Researcher: The target is 8-oxo-dGTP diphosphatase, with this sequence: MKIIDVAVGVIKRDNQIFISKRADELHQGGLWEFPGGKVEQQETVEQATARELLEEIGIKVLEQSEFMLIEHDYGDKQVRLHIQLIDKFLNEPSGKEGQRTQWVAIENLHLLAFPAANKAIIEKLESVF

The starting minibinder is: SELERMIRETQEDIADLERKLVEWVANAPDPNSPSDRQIAQIMRDNIADLKVYLGKVQIALAILRAQ

Computed backbone of the complex, before any changes:
């Protein structure tokens, strides 16, 4: 069974979450998302999260914690989404790769279109905070 | 097919957001609130982006079926 680990950053400042929208092609076009990417070989989830957030939105992660693990089993492969809460960081986040970005209050996240897999993240944010 | 599923899901997202936008505006907090107007604008932009995406996927499906 092939295992694919993906790091996903939920960047929180006060009651607001930083979200982005991909600038490229047809993959999940028009949907908001949380920044992140694949965990590379010889990399921890924490290292991948910090690397991806620096590259994509220009922040230096100071503290992060496991928020959720979401698993999808496709038979011949398993995809694991490691949702990391980032509540302490340096620099102002921005779309360094040309993506659109927005700070949105937690109670307003449900007003935007996210991939179905991300709805569980939004629901937990609403229940915890 | 994958493209057909993407079309259906995108159409559902558009309908859902359009309904939510109507409710947001109708339940209007202060119409002079910059943050409330910003949310409405973000929703309208999201709907517009989804409509553009829908058109692209519909074209891709048409090309595939012509083969």
């Amino acid at each position: 069974m092939k295992i694919i680990d993906v790091a996903v950053g939920v960047i929180k400042r006060d009651n607001q979450i930083f979200i982005s929208k991909r600038a490229d092609e047809l993959h999940q076009g028009g949907l908001w998302e949380f920044p992140g990417g694949k965990v590379e070989q010889q990399e921890t989830v924490e290292q991948a999260t910090a690397r991806e957030l620096l590259e994509e939105i220009g922040i230096k992660v100071l503290e992060q914690s496991e928020f959720m693990l979401i698993e999808h089993d496709y038979g011949d492969k398993q995809v694991r989404l490691h949702i990391q809460l980032i509540d302490k960081f340096l620099n102002e986040p921005s779309g360094k790769e040309g993506q659109r970005t927005q700070w949105v209050a937690i109670e307003n996240l449900h007003l935007l279109a996210f991939p179905a897999a991300n709805k569980a993240i939004i629901e937990k944010l609403e229940s915890v905070f | 097919s994958e493209l057909e599923r993407m079309i259906r899901e995108t159409q559902e997202d558009i309908a859902d957001l359009e309904r939510k936008l109507v409710e947001w505006v109708a339940n209007a907090p202060d119409p002079n609130s910059p943050s409330d107007r910003q949310i409405a604008q973000i929703m309208r932009d999201n709907i517009a982006d989804l409509k553009v995406y829908l058109g692209k996927v519909q074209i891709a499906l048409a090309i595939l079926r012509a083969q």

Modeller: Every structure here is computed rather than measured, and each verdict on binding is a prediction from a modelled interface score.

Researcher: What does Asn46→Ile, in the binder's second helix, do?

Modeller: It is predicted to destabilize the complex severely. Asn46 hydrogen-bonds to the target's Trp32 and to the backbone of its Gly30 and Ala113. An isoleucine side chain cannot make those bonds, which probably explains the loss, though the variant cannot be placed reliably on the target. The start remains the working design.

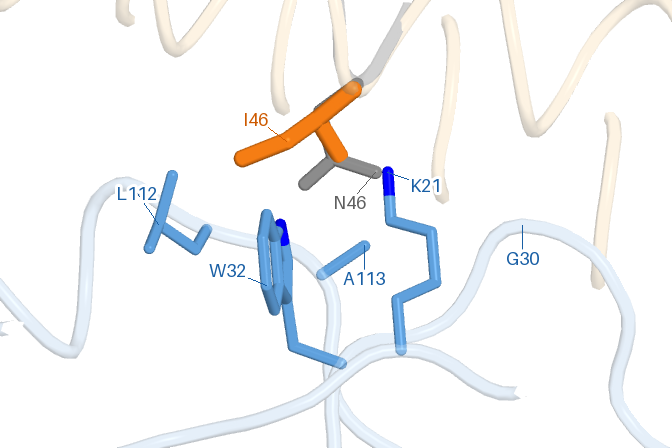
Asn46→Ile is overlaid on the earlier pose, with the old side chain gray, the new one orange, and target residues including Gly30, Trp32 and Ala113 blue. Dashes in these pictures mark polar contacts in a single prediction; the text counts only contacts that most of the models share.

Researcher: What about Asp13→Ser, Lys20→Leu, Asp45→Glu and Asn46→Met together?

Modeller: That set is far inferior by the score and is dropped. Its pose is uncertain, but methionine cannot reproduce Asn46's hydrogen bonds, nor leucine the bond from Lys20 to the target's His110 backbone. Binder Asp13 only grazes target Leu31, and Asp45 has no consistent partner. Positions 20 and 46 are the likelier causes, though neither is isolated here.

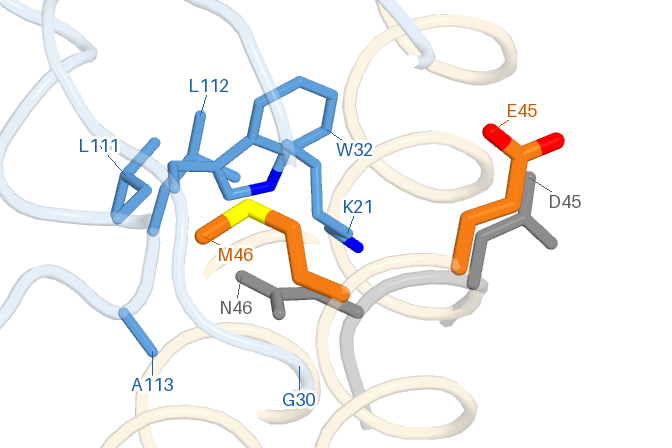
Asn46→Met and Asp45→Glu are overlaid on the earlier pose near target Lys21, Gly30, Trp32 and Ala113.

Researcher: How does Tyr53→His, further along the second helix, fare?

Modeller: It is predicted to stabilize the complex greatly, and it enters the working design. Like tyrosine, histidine lies against the target's Leu26 and Gly29 and hydrogen-bonds to the Leu26 backbone. A smaller polar ring may fit this loop more comfortably, but the unchanged contacts do not explain the gain.

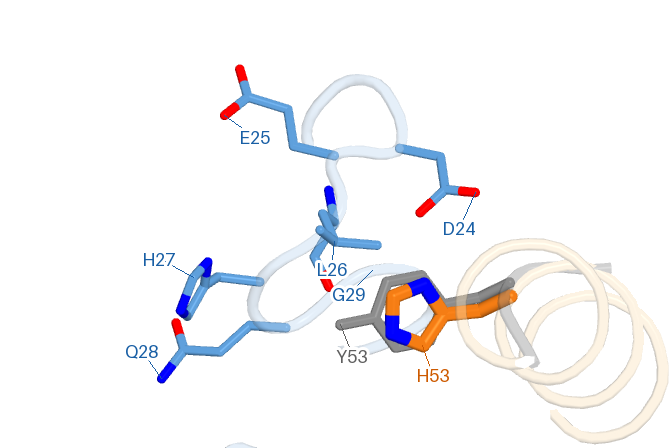
Tyr53→His is shown beside the target's stretch from Asp24 to Gly29.

Researcher: And Ile39→Met, early in the same helix?

Modeller: By the score it is far superior, so it is carried forward too. Isoleucine touches only the target's Asn108, whereas methionine also reaches Val104, Leu111 and Leu112. The longer, flexible side chain seems to settle into a hydrophobic patch that the branched one misses. Binder Trp24 also gains contact with target Asn108, and binder Asn46 with target Leu112.

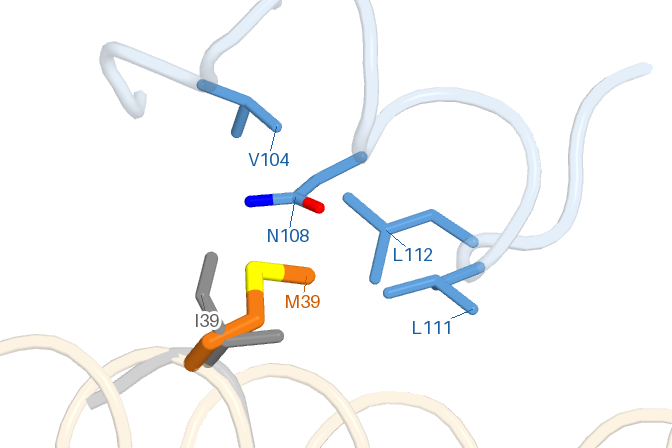
Ile39→Met is shown with target Val104, Asn108, Leu111 and Leu112.

Researcher: What comes of combining Ile42→His, Asn46→Val, His53→Leu and Ala60→Val?

Modeller: A large destabilization is predicted, with no dependable pose, so the working design stands. There, Ile42 rests against target Gln102 and Leu112, Ala60 skims target Leu26, and His53 now bonds to the target's Glu25 backbone. Valine and leucine cannot supply the hydrogen bonds of Asn46 and His53, and histidine puts a polar ring at 42. Any of these changes could contribute.

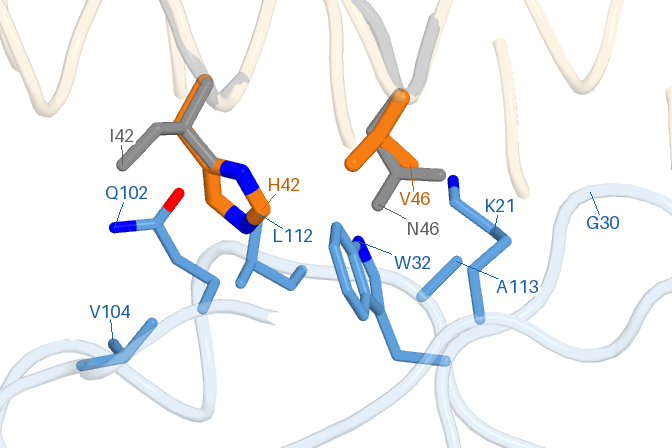
Asn46→Val and Ile42→His are overlaid on the earlier pose near target Gly30, Gln102, Leu112 and Ala113.

Researcher: How about Trp24→Tyr, Asn46→Gln, His53→Tyr and Val57→Leu?

Modeller: The score is about level, and the set is not adopted. Gln46 keeps the backbone bonds to target Gly30 and Ala113, suggesting that the amide is what matters there. Tyr53 bonds to the backbone of target Leu26 and Gln28. Tyr24 keeps target Leu111 but loses Asn108, and Leu57, like valine, only brushes target Leu26. Since histidine is much better than tyrosine at 53 in the earlier trial, gains and losses may be cancelling.

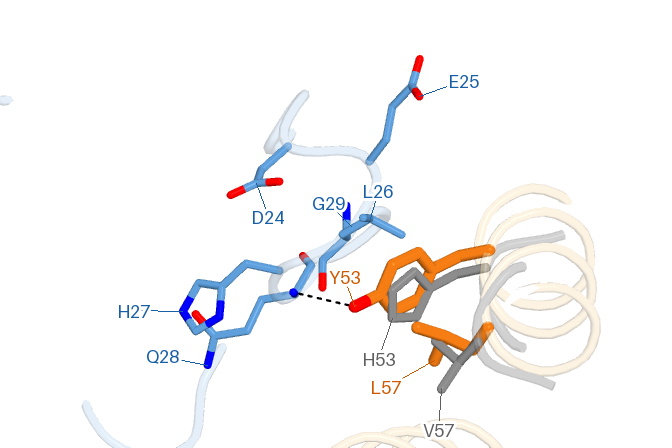
His53→Tyr and Val57→Leu are shown with target residues Asp24 through Gly29.

Researcher: What does Asp36→Val do in the second helix?

Modeller: Predicted stability hardly changes, so Asp36 stays. Neither side chain holds a contact with the target, which fits the result. Elsewhere, small shifts go both ways: for example, binder Lys56 gains a salt bridge to target Asp24, while binder His53 loses its bond to target Glu25.

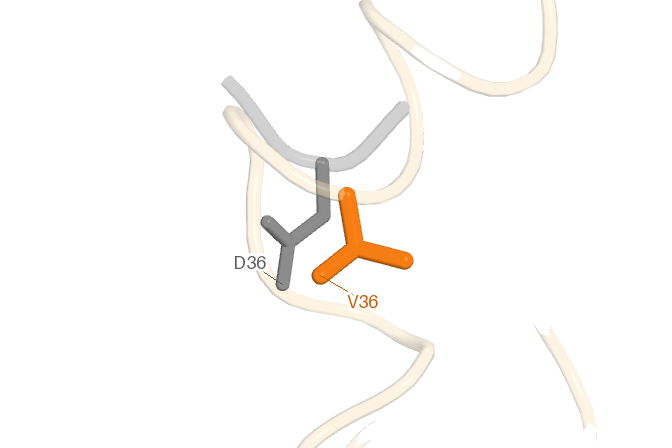
Asp36→Val is shown with no target residue close enough to draw.

Researcher: And Met6→Glu, in the first helix?

Modeller: It is neither superior nor inferior by the score, and the working design is unchanged. Methionine leans on target Leu26, while glutamate hydrogen-bonds to target His27 and the Gln28 backbone. The new bonds may only repay the lost hydrophobic contact and the cost of drawing a charged group out of water.

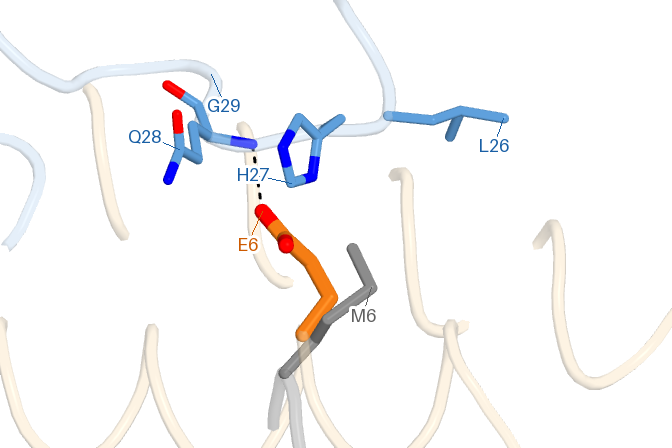
Met6→Glu is shown with target Leu26, His27, Gln28 and Gly29.

Researcher: What happens with Trp24→Tyr by itself?

Modeller: The complex is predicted to be about as stable as before, and the mutation is set aside. In the first helix, tryptophan touches the target's Asn108 and Leu111, and tyrosine only Leu111. A smaller aromatic ring apparently covers that leucine well enough.

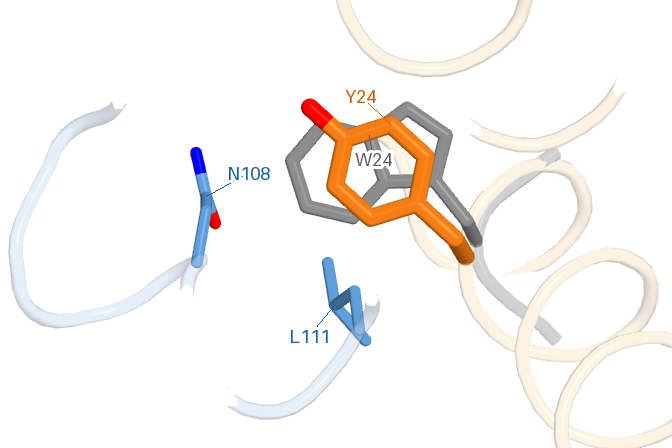
Trp24→Tyr is shown next to target Asn108 and Leu111.

Researcher: How do Glu2→Ser, Lys20→Phe, Met43→Trp and Leu50→Glu do together?

Modeller: They are predicted to destabilize the complex sharply and are not kept. With no trustworthy pose, only the old contacts offer clues. Phenylalanine cannot make Lys20's bond to target His110, tryptophan adds bulk where Met43 meets target Leu111, and glutamate brings charge to where Leu50 covers target Gly30. Binder Glu2 has no lasting contact. This trial cannot divide the blame.

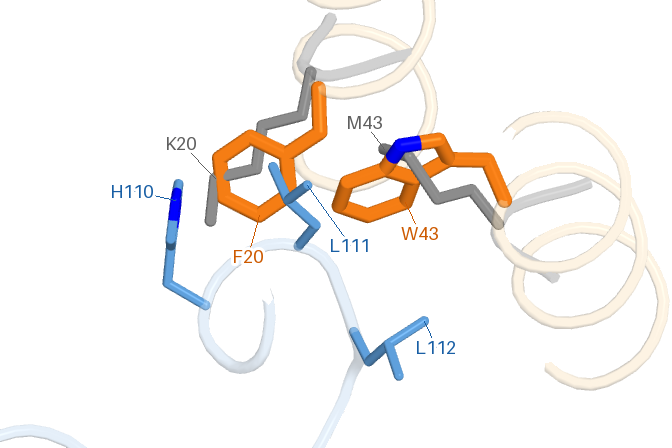
Lys20→Phe and Met43→Trp are overlaid on the earlier pose beside target His110, Leu111 and Leu112.

Researcher: What about Met6→Glu, Leu17→Val, Trp24→Tyr and Asp36→Val?

Modeller: This combination is superior by the score and becomes the working design. Glu6 bonds to target His27 and the Gln28 backbone while retaining methionine's contact with Leu26. Val17 touches target Ala113 as leucine does, Tyr24 keeps target Leu111, and Val36 has no regular partner. Binder His53 adds a bond to the target's Gly29 backbone, and binder Val57 and Ala60 settle against Leu26.

Closer engagement of that loop may account for the gain. However, three of these mutations are neutral singly and Leu17→Val is not tried alone, so none can take the credit.

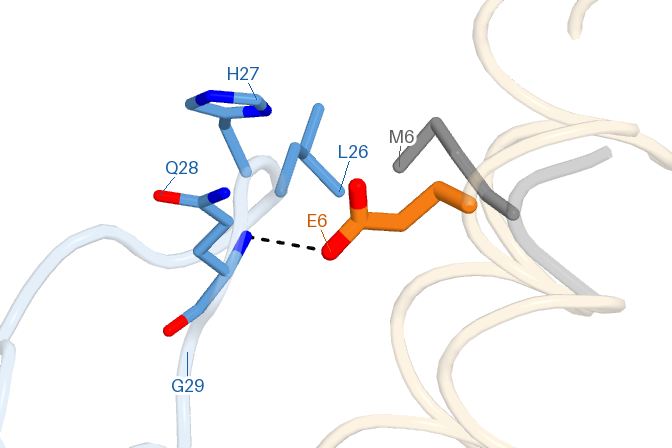
Met6→Glu is shown against target residues Leu26 through Gly29.

Researcher: From there, what does Glu6→Val do?

Modeller: It leaves the score essentially where it is, and Glu6 remains. Valine still touches target His27 but gives up the hydrogen bonds and the Leu26 contact, and binder His53 loses its bond to target Gly29. Those interactions therefore look dispensable, which cautions against using them to explain the previous gain.

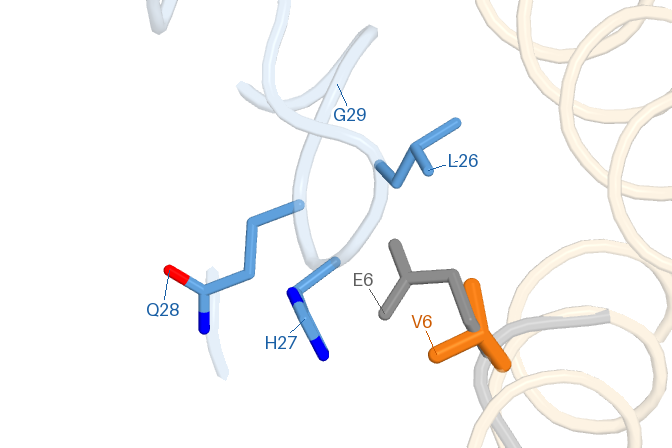
Glu6→Val is shown near target Leu26, His27 and Gln28.

Researcher: And Met43→Trp alone?

Modeller: That variant is far inferior by the score, so methionine stays. Met43 sits in the second helix against target Leu111, which binder Lys20, Tyr24 and Met39 also touch. The variant has no reliable pose, but a large rigid ring plausibly overcrowds this cluster. This mutation could also be enough to explain the loss in the earlier set containing it, without clearing its companions.

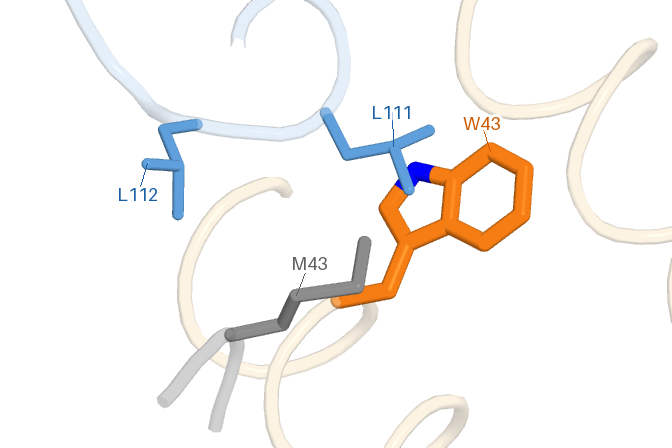
Met43→Trp is shown with target Leu111 and Leu112.

Researcher: What follows from Asp13→Asn, Pro29→Asp, Gln58→Lys and Ile59→Val?

Modeller: No real change in stability is predicted, and the set is left out. Asn13 rests on target Ala113, which aspartate only grazes. Binder position 29, in the loop, and positions 58 and 59, in the second helix, make no persistent target contact before or after, which probably explains their tolerance.

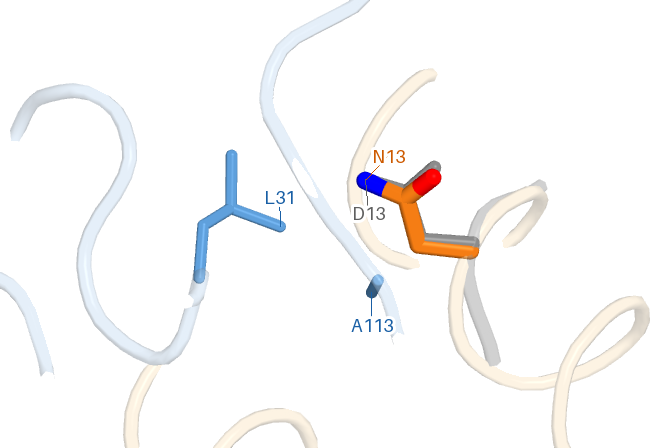
Asp13→Asn is shown beside target Leu31 and Ala113.

Researcher: How does Gln58→Lys do on its own?

Modeller: It roughly ties with the working design by the score and is not retained. Neither glutamine nor lysine engages the target, so the added charge has no evident partner.

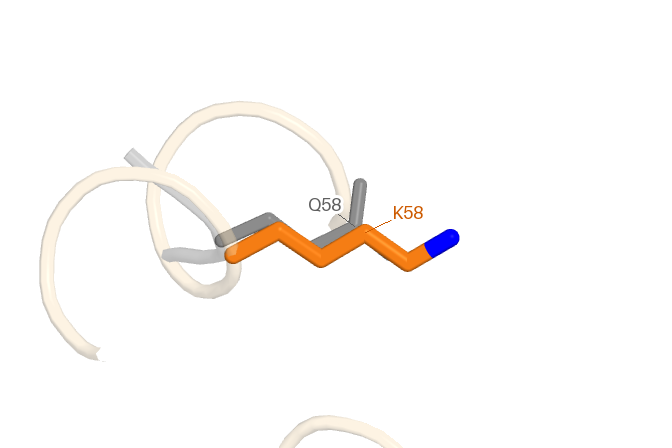
Gln58→Lys is shown without target residues, as none is near enough.

Researcher: What about Ile42→Ser, in the second helix?

Modeller: The predicted complex is about equally stable, and Ile42 stays. Isoleucine lies against target Gln102 and Leu112, whereas serine hydrogen-bonds to Gln102. Binder Met39 loses touch with target Val104, and binder Lys56 gains a salt bridge to target Asp24. The polar gains may offset the lost packing.

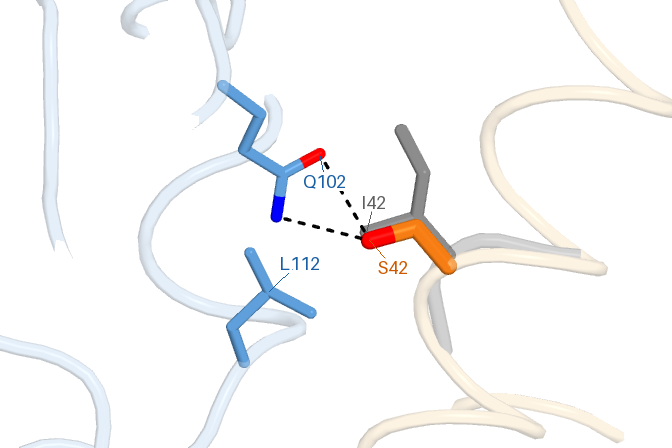
Ile42→Ser is shown with target Gln102 and Leu112.

Researcher: And Lys56→Arg, later in that helix?

Modeller: The score barely moves, so the working design keeps lysine. Lys56 forms a salt bridge with target Glu25, while arginine simply rests against that residue. This particular bridge seems to contribute little.

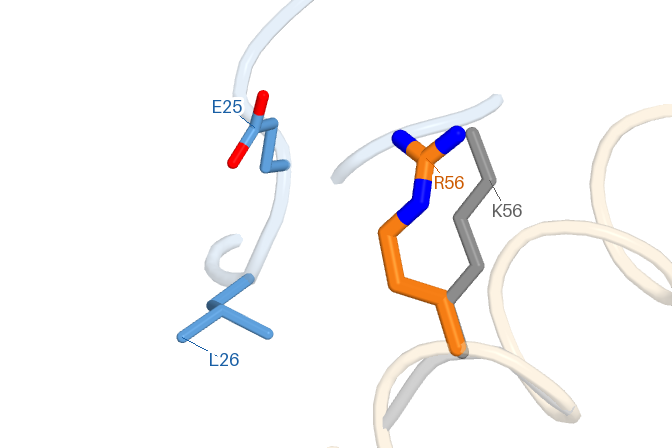
Lys56→Arg is shown near target Glu25 and Leu26.

Researcher: Which design is best overall?

Modeller: It is the working design carrying Met6→Glu, Leu17→Val, Trp24→Tyr, Asp36→Val, Ile39→Met and Tyr53→His. It is far superior to the start by the score, and its interface is predicted with confidence.

Its sequence is: SELEREIRETQEDIADVERKLVEYVANAPDPNSPSVRQMAQIMRDNIADLKVHLGKVQIALAILRAQ

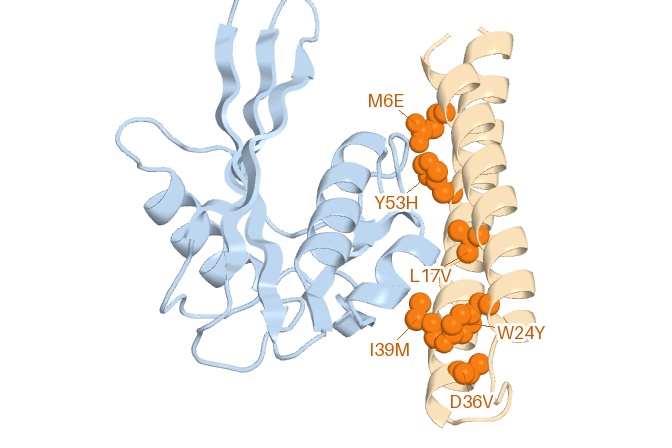
The whole final complex is shown with the target pale blue, the binder pale orange, and side chains that differ from the start as orange spheres.

Researcher: What does this target want from a binder?

Modeller: The predictions favor an interface carried mainly by the binder's second helix. Position 39 does well with a long, flexible hydrophobe, methionine, reaching target Val104, Leu111 and Leu112. Position 46 appears to need an amide for the backbone of target Gly30 and Ala113: asparagine, or possibly glutamine, which is seen only in combination. At 53, histidine is favored against the target loop around Leu26.

The best design also keeps Met43 on target Leu111, Leu50 on target Gly30 and Leu31, Lys20 bonded to the target's His110 backbone, and Asp49 paired with target Lys21 and Arg100. Of these, only Met43 is tested alone. Binder positions 6, 24, 36, 42, 56 and 58 tolerate the substitutions tried.

The predictions argue against hydrophobic replacements at 46 and against tryptophan at 43, and they suggest that an extra hydrogen bond or salt bridge need not improve a design.